Changing a minibinder against HICA protein

Target, HICA protein: MTVFKSRKVVSSLKRKGFVEEPRDHMTYTLCDEDGKLTTIWTKVSHNGQDINKYLIKQMSNQTRLSKEDFEDLINCPLSKEMYYKKLRDKGLL

Starting binder, 86 residues: QLKKIKMSLYKDPETGKWILEARPGDNTLKIERGSKEVLLKELAFQLSDEENVEFLYFRLMGENLPKGIKAFRKELEKALKKLKKQ

Modelled complex:
Amino acid sequence: MTVFKSRKVVSSLKRKGFVEEPRDHMTYTLCDEDGKLTTIWTKVSHNGQDINKYLIKQMSNQTRLSKEDFEDLINCPLSKEMYYKKLRDKGLL
Amino acid sequence: QLKKIKMSLYKDPETGKWILEARPGDNTLKIERGSKEVLLKELAFQLSDEENVEFLYFRLMGENLPKGIKAFRKELEKALKKLKKQ
């Protein structure tokens, strides 16, 4: 069962096109290829808690990915360019 | 302070994209998609979770007023119904 460290998730999201916005939780909002903020976003708690299977499912839904693709986004095999392509193919970009 | 939210749903004649646009006070929220069906699916997705609606409202208004969020949800629901009728 996959569990991620919060820092790894945050670092990967930033590398994959998300911008950090501090609120009640740290909010990560995807920028499109023109640098505009989209309505695709996810969140990570301020307390640095591990990202367990329930949070992985929630974040995968919010990033519009299957659980497996979200895990690949975090673990590197799914690149920023591949992620944008998946979103374009879905009509979300 | 509860500002009146106005929503517009239209097809951009230059790009062919379907646009949902919300305009109160200081900010404009714009969601655009390549087809009416994809915009409908996006709106349904946003309405499926209250946190999505709160996020969009904050993007639009810069605030977290419960009465404003409730009114905003109703406007999103109206827009969804309009998309379904076409």

The structures and binding effects described here are all computed predictions, and none has been measured in an experiment.

Design 1. Q: Is V38L predicted to improve recognition of the target? A: Yes, predicted recognition improves. In the binder's first helix, Val38 rests against target Gly91, whereas the longer leucine only grazes Lys90 and Gly91. Elsewhere, binder Asn52 gains a hydrogen bond to target Trp41. The local contacts do not explain the gain, so the benefit may be indirect. Leu38 is carried forward.

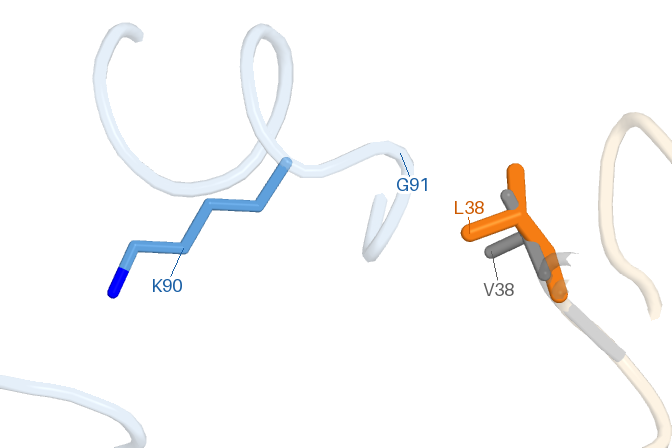
V38L near target Lys90 and Gly91, with the old side chain gray, the new one orange and target residues blue. Dashes in these pictures mark polar contacts in a single prediction; only those that persist from model to model count as bonds in the text.

Design 2. Q: Is the I19V variant a stronger predicted binder than the best design so far? A: No, about equivalent. Position 19 lies in the binder's second strand, and neither side chain keeps contact with the target, which probably explains why losing a methyl group matters little. Ile19 stays.

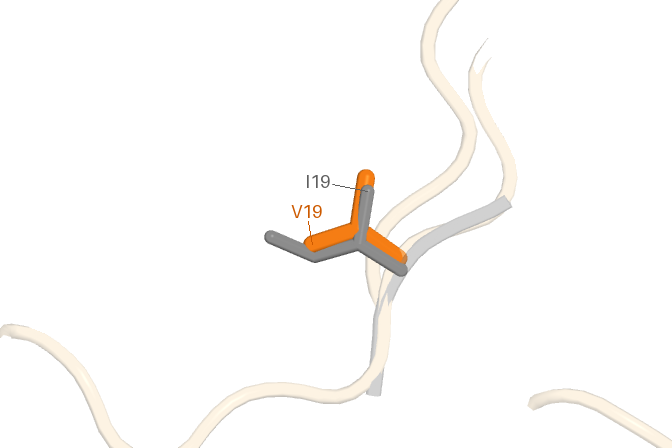
I19V, with no target residue close enough to draw.

Design 3. Q: Is the R33S variant likely to gain or lose affinity? A: It is likely to lose affinity. Arg33, in the binder's third strand, lies against target Leu92, though near the like-charged target Arg64. Serine merely brushes Lys90, Gly91 and Leu92. New contacts appear from binder Lys17, Leu38 and Glu42, but the hydrogen bonds from binder Glu42 to target Thr39 and binder Asn52 to target Trp41 vanish. Arginine's packing seems to outweigh its awkward charge, and it stays.

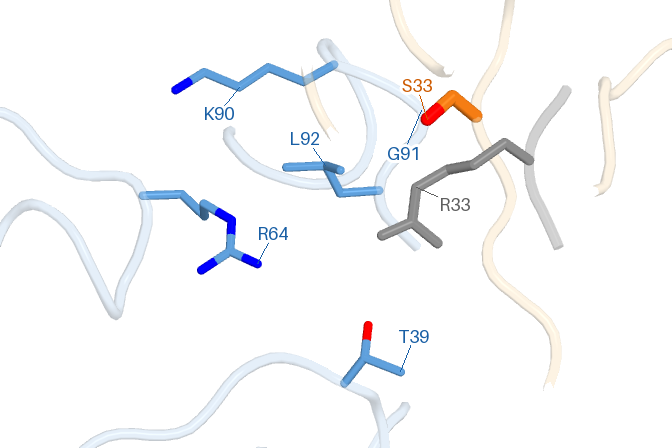
R33S with target Thr39, Arg64, Lys90, Gly91 and Leu92.

Design 4. Q: Before we order R59N, should we expect it to hurt binding? A: Yes, predicted binding suffers. Arg59, in the binder's second helix, here touches target Thr29, Leu37 and Thr38 only lightly. Asparagine instead hydrogen-bonds to target Arg23, which binder Phe55 now also meets. These additions do not account for a loss; perhaps arginine's reach and charge matter. Arg59 is kept.

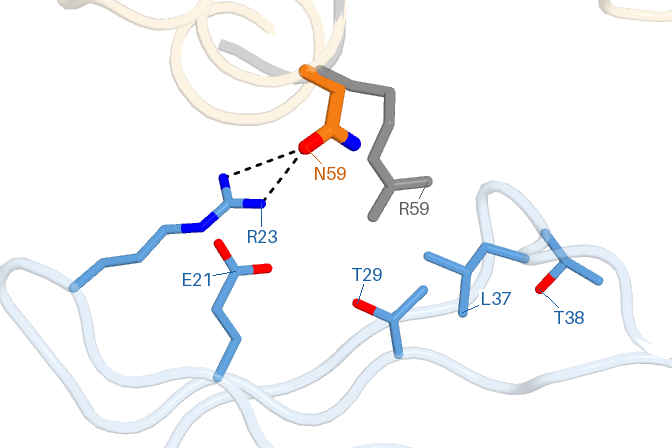
R59N with target Glu21, Arg23, Thr29, Leu37 and Thr38.

Design 5. Q: Following N64E, how does predicted binding compare with the best design so far? A: It is better. Asn64, in a binder loop, hardly reaches target Arg23, but glutamate forms a salt bridge with it, apparently worth the approach to negative target Asp24. Binder Phe55 also settles against target Thr39, and binder Arg59 hydrogen-bonds to target Thr29. Glu64 is carried forward.

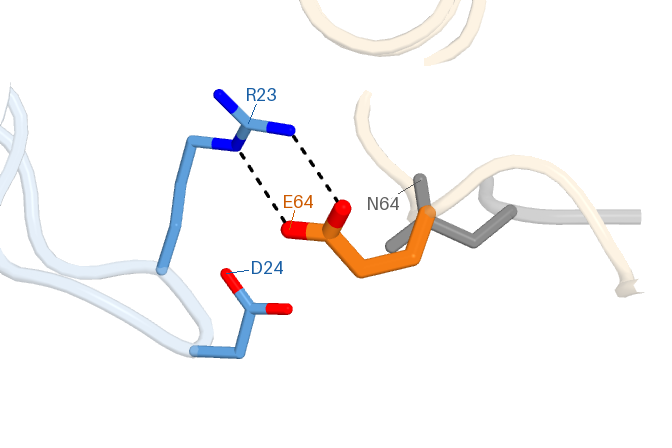
N64E beside target Arg23 and Asp24.

Design 6. Q: What binding outcome do we expect from E64R? A: Binding is likely impaired relative to the best design so far. The loop's salt bridge gives way to a positive charge facing positive target Arg23, a plausible cause. Binder Arg59 also leaves target Glu21 and Thr29 for Leu37 and the Thr38 backbone. The binder keeps Glu64.

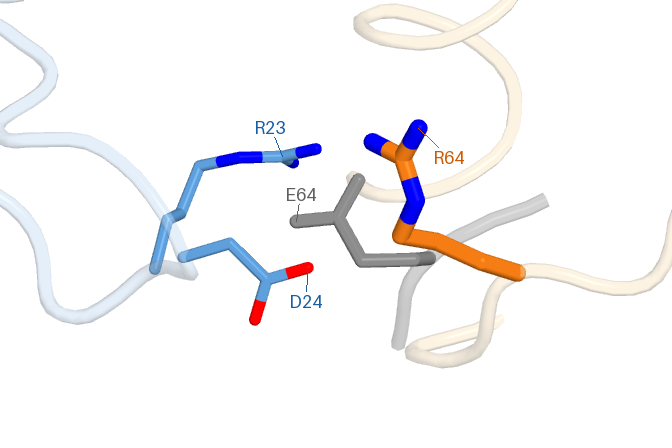
E64R beside target Arg23 and Asp24.

Design 7. Q: Does E54Q improve predicted recognition of the target? A: No, it is essentially unaffected. Glutamate and glutamine at this site in the binder's second helix both just skim target Arg23. The contact seems too marginal for charge to count, and Glu54 remains.

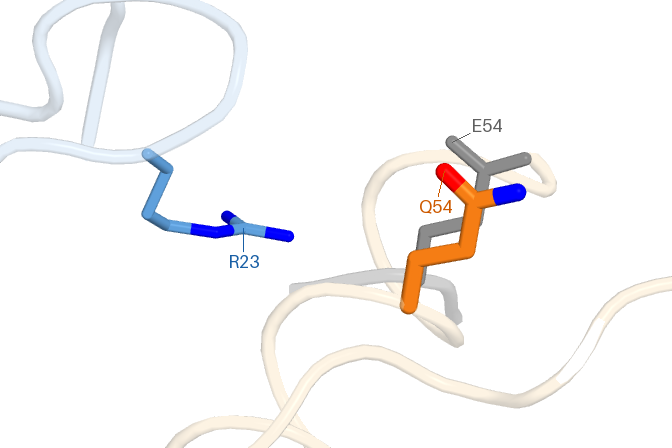
E54Q near target Arg23.

Design 8. Q: Is the F45L variant expected to bind more strongly than the best design so far? A: No, it is predicted to be far weaker. Phe45, in the binder's first helix, lies against target Arg64. With leucine, the binder has no reliably predicted placement, so new contacts cannot be described. An aromatic face suits an arginine side chain, and leucine's lack of one may be the problem. Phe45 stays.

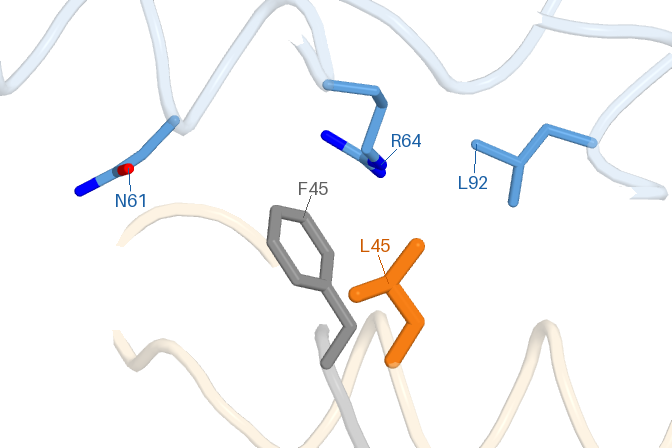
F45L with target Asn61, Arg64 and Leu92.

Design 9. Q: Should the E64T variant gain or lose affinity? A: It is likely to lose affinity. Short, neutral threonine scarcely meets target Arg23, so the salt bridge goes. Binder Phe55 loses target Thr39, and binder Arg59 trades target Glu21 and Thr29 for the Thr38 backbone. Asparagine, arginine and threonine all trail glutamate, suggesting that negative charge is what helps. Glu64 is retained.

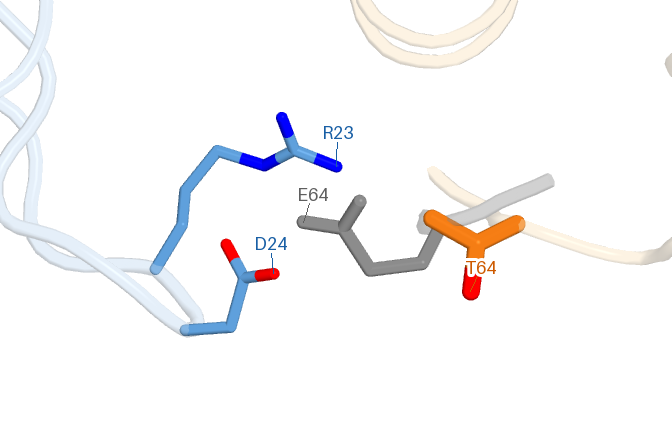
E64T beside target Arg23 and Asp24.

Design 10. Q: Suppose we order E32H: is it predicted to hurt binding? A: No, it is essentially neutral. In the binder's third strand, neither glutamate nor histidine holds a lasting target contact, so there is seemingly little to disturb. Glu32 stays.

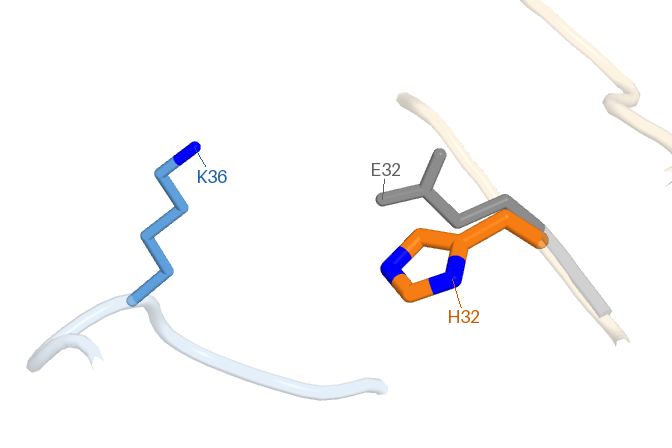
E32H with target Lys36.

Design 11. Q: Following R33E, how is the binder predicted to compare with the best design so far? A: It binds far worse in the model. One might expect glutamate to attract target Arg64, but no salt bridge forms. It only skims target Gly91 and Leu92, giving up arginine's packing on Leu92. Serine loses that packing too, so it may matter, though the contacts do not explain why glutamate costs more. Arg33 remains.

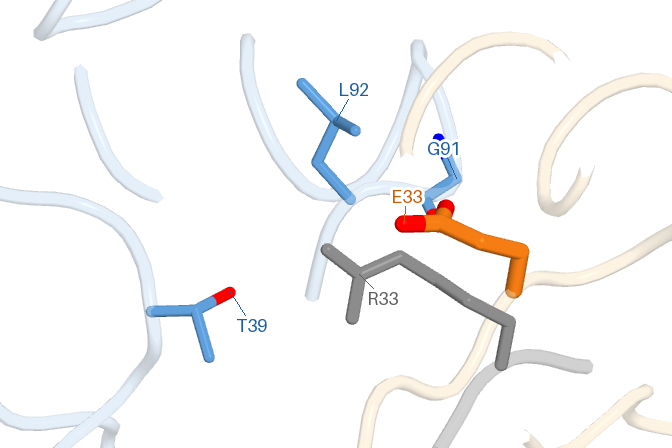
R33E with target Thr39, Gly91 and Leu92.

Design 12. Q: What is the expected binding outcome of R59L? A: It is likely to be greatly impaired. In the best design so far, binder Arg59 forms a salt bridge with target Glu21 and a hydrogen bond to Thr29. Leucine can make neither and only grazes Thr38, while binder Phe55 loses target Thr39. Together with the asparagine result, this suggests a need for a long, positive side chain. Arg59 stays.

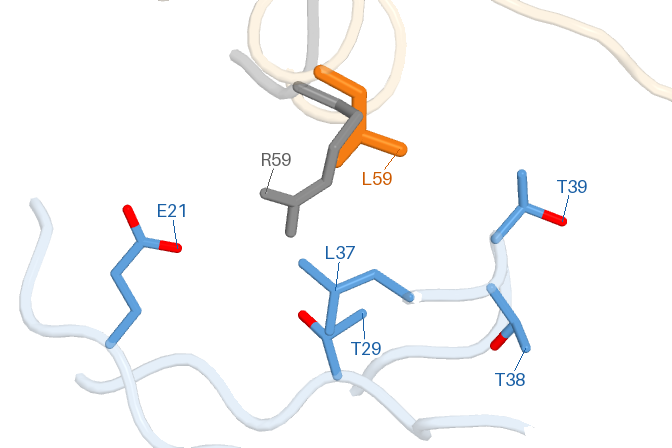
R59L with target Glu21, Thr29, Leu37, Thr38 and Thr39.

Design 13. Q: Does F45R confer better predicted recognition? A: No, predicted recognition worsens sharply. The new arginine still lies against target Arg64 and hydrogen-bonds to the target's Asn61 backbone, but it brings like charges together. Binder Arg33, Gln46 and Arg59 gain contacts, while binder Glu42 loses its hydrogen bond to target Thr39. Repulsion may contribute, but neutral leucine also fares badly, pointing to the ring itself. Phe45 is kept.

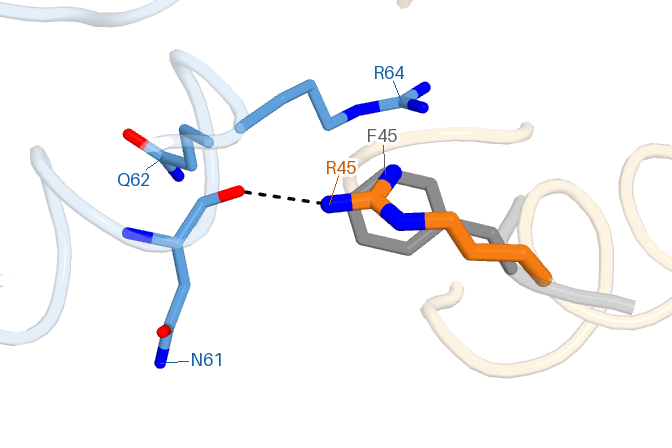
F45R with target Asn61, Gln62 and Arg64.

Design 14. Q: Is the F58W variant a stronger predicted binder than the best design so far? A: Yes, stronger. Phe58, in the binder's second helix, rests on target Arg23. Tryptophan keeps that contact and extends to target Glu21, so its broader ring probably helps by covering more surface. Trp58 is carried forward.

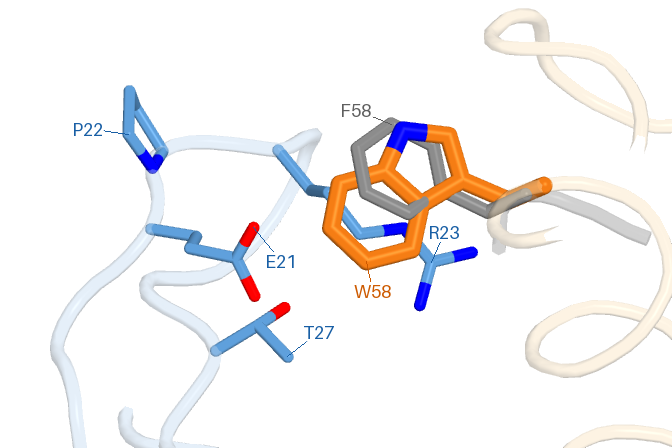
F58W with target Glu21, Pro22, Arg23 and Thr27.

Design 15. Q: Is affinity likely to rise or fall with E32M? A: Likely neither; affinity probably holds. Like glutamate and histidine, methionine finds no stable target contact from this binder strand, which suggests a tolerant position. Glu32 remains.

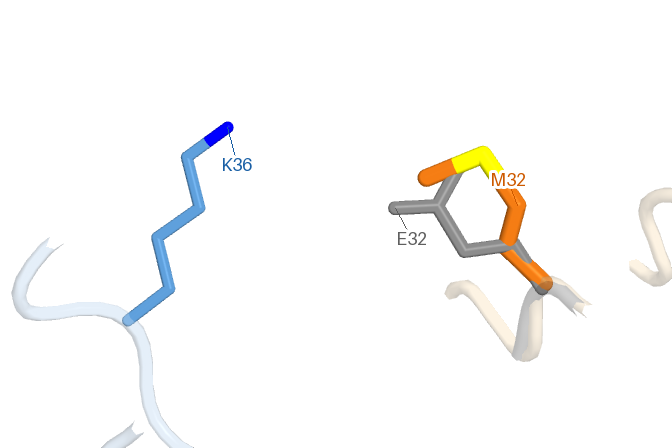
E32M with target Lys36.

Design 16. Q: Before K30A goes on the order sheet, do we expect binding to suffer? A: No, the prediction is essentially neutral. Lys30, in the binder's third strand, has no regular partner on the target, nor does alanine, so trimming it presumably costs the interface nothing. Lys30 stays.

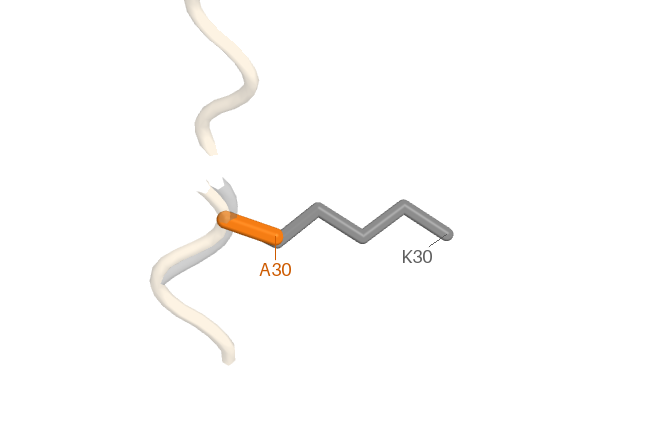
K30A, with no target residue near enough to show.

Design 17. Q: After K67E, how does modelled binding compare with the best design so far? A: It is comparable. The change reverses a charge in a binder loop, but neither residue engages the target consistently, so the charge probably goes unfelt. Lys67 is retained.

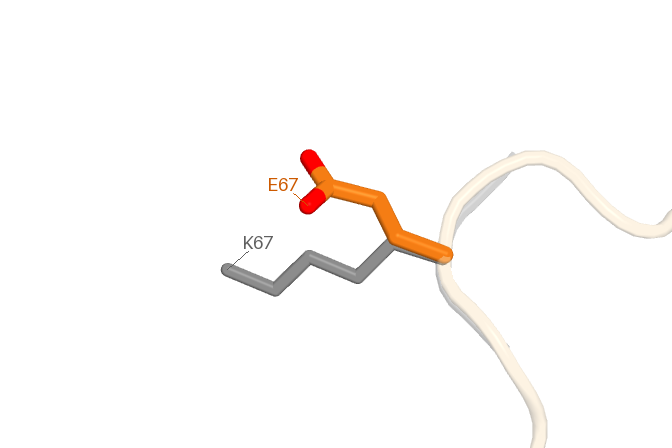
K67E, with no target residue within drawing range.

Design 18. Q: What do we expect of W58E relative to the best design so far? A: Binding is likely much impaired. Glutamate forms a salt bridge with target Arg23 but gives up the ring's packing on Glu21 and Arg23. Binder Glu64 loses its own bridge to Arg23, and binder Arg59 exchanges target Glu21 and Thr29 for the Thr38 backbone. The new charge appears to displace existing pairings while sacrificing aromatic surface. Trp58 stays.

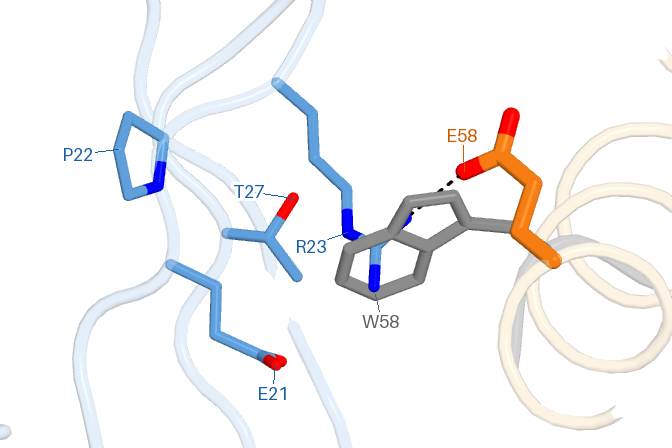
W58E with target Glu21, Pro22, Arg23 and Thr27.

The best design overall is design 14, which combines V38L, N64E and F58W. It is predicted to bind far better than the starting binder, with a confidently modelled interface.

Final binder: QLKKIKMSLYKDPETGKWILEARPGDNTLKIERGSKELLLKELAFQLSDEENVEFLYWRLMGEELPKGIKAFRKELEKALKKLKKQ

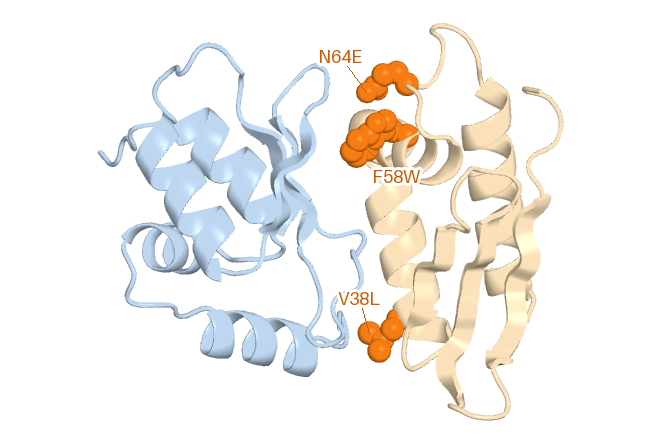
The whole final complex, with the target pale blue, the binder pale orange and side chains that differ from the start as orange spheres.

What does this target want from a binder? Around target Glu21 and Arg23, the predictions favor a broad aromatic ring at binder position 58, arginine at 59 to reach Glu21 and Thr29, and glutamate at 64 to pair with Arg23. They also favor phenylalanine at binder position 45 against target Asn61 and Arg64, arginine at 33 against target Leu92, and leucine over valine at 38, for less clear reasons.

The rest of the modelled interface rests on residues not varied here. Binder Ile31 and Leu56 cover target Thr39, and binder Glu42 pairs with target Thr39 and Arg64. Binder Glu51, Asn52 and Phe55 gather around target Trp41, with Glu51 also bridging to target Lys43 and Phe55 meeting target Thr27.

The predictions argue against losing the ring at binder position 45 or 58, shortening or neutralizing Arg59, replacing Arg33 with serine or glutamate, and removing or reversing the negative charge at 64. The changes tried at binder positions 19, 30, 32, 54 and 67 make little predicted difference. A new salt bridge or hydrogen bond is best judged alongside the packing and pairings it displaces.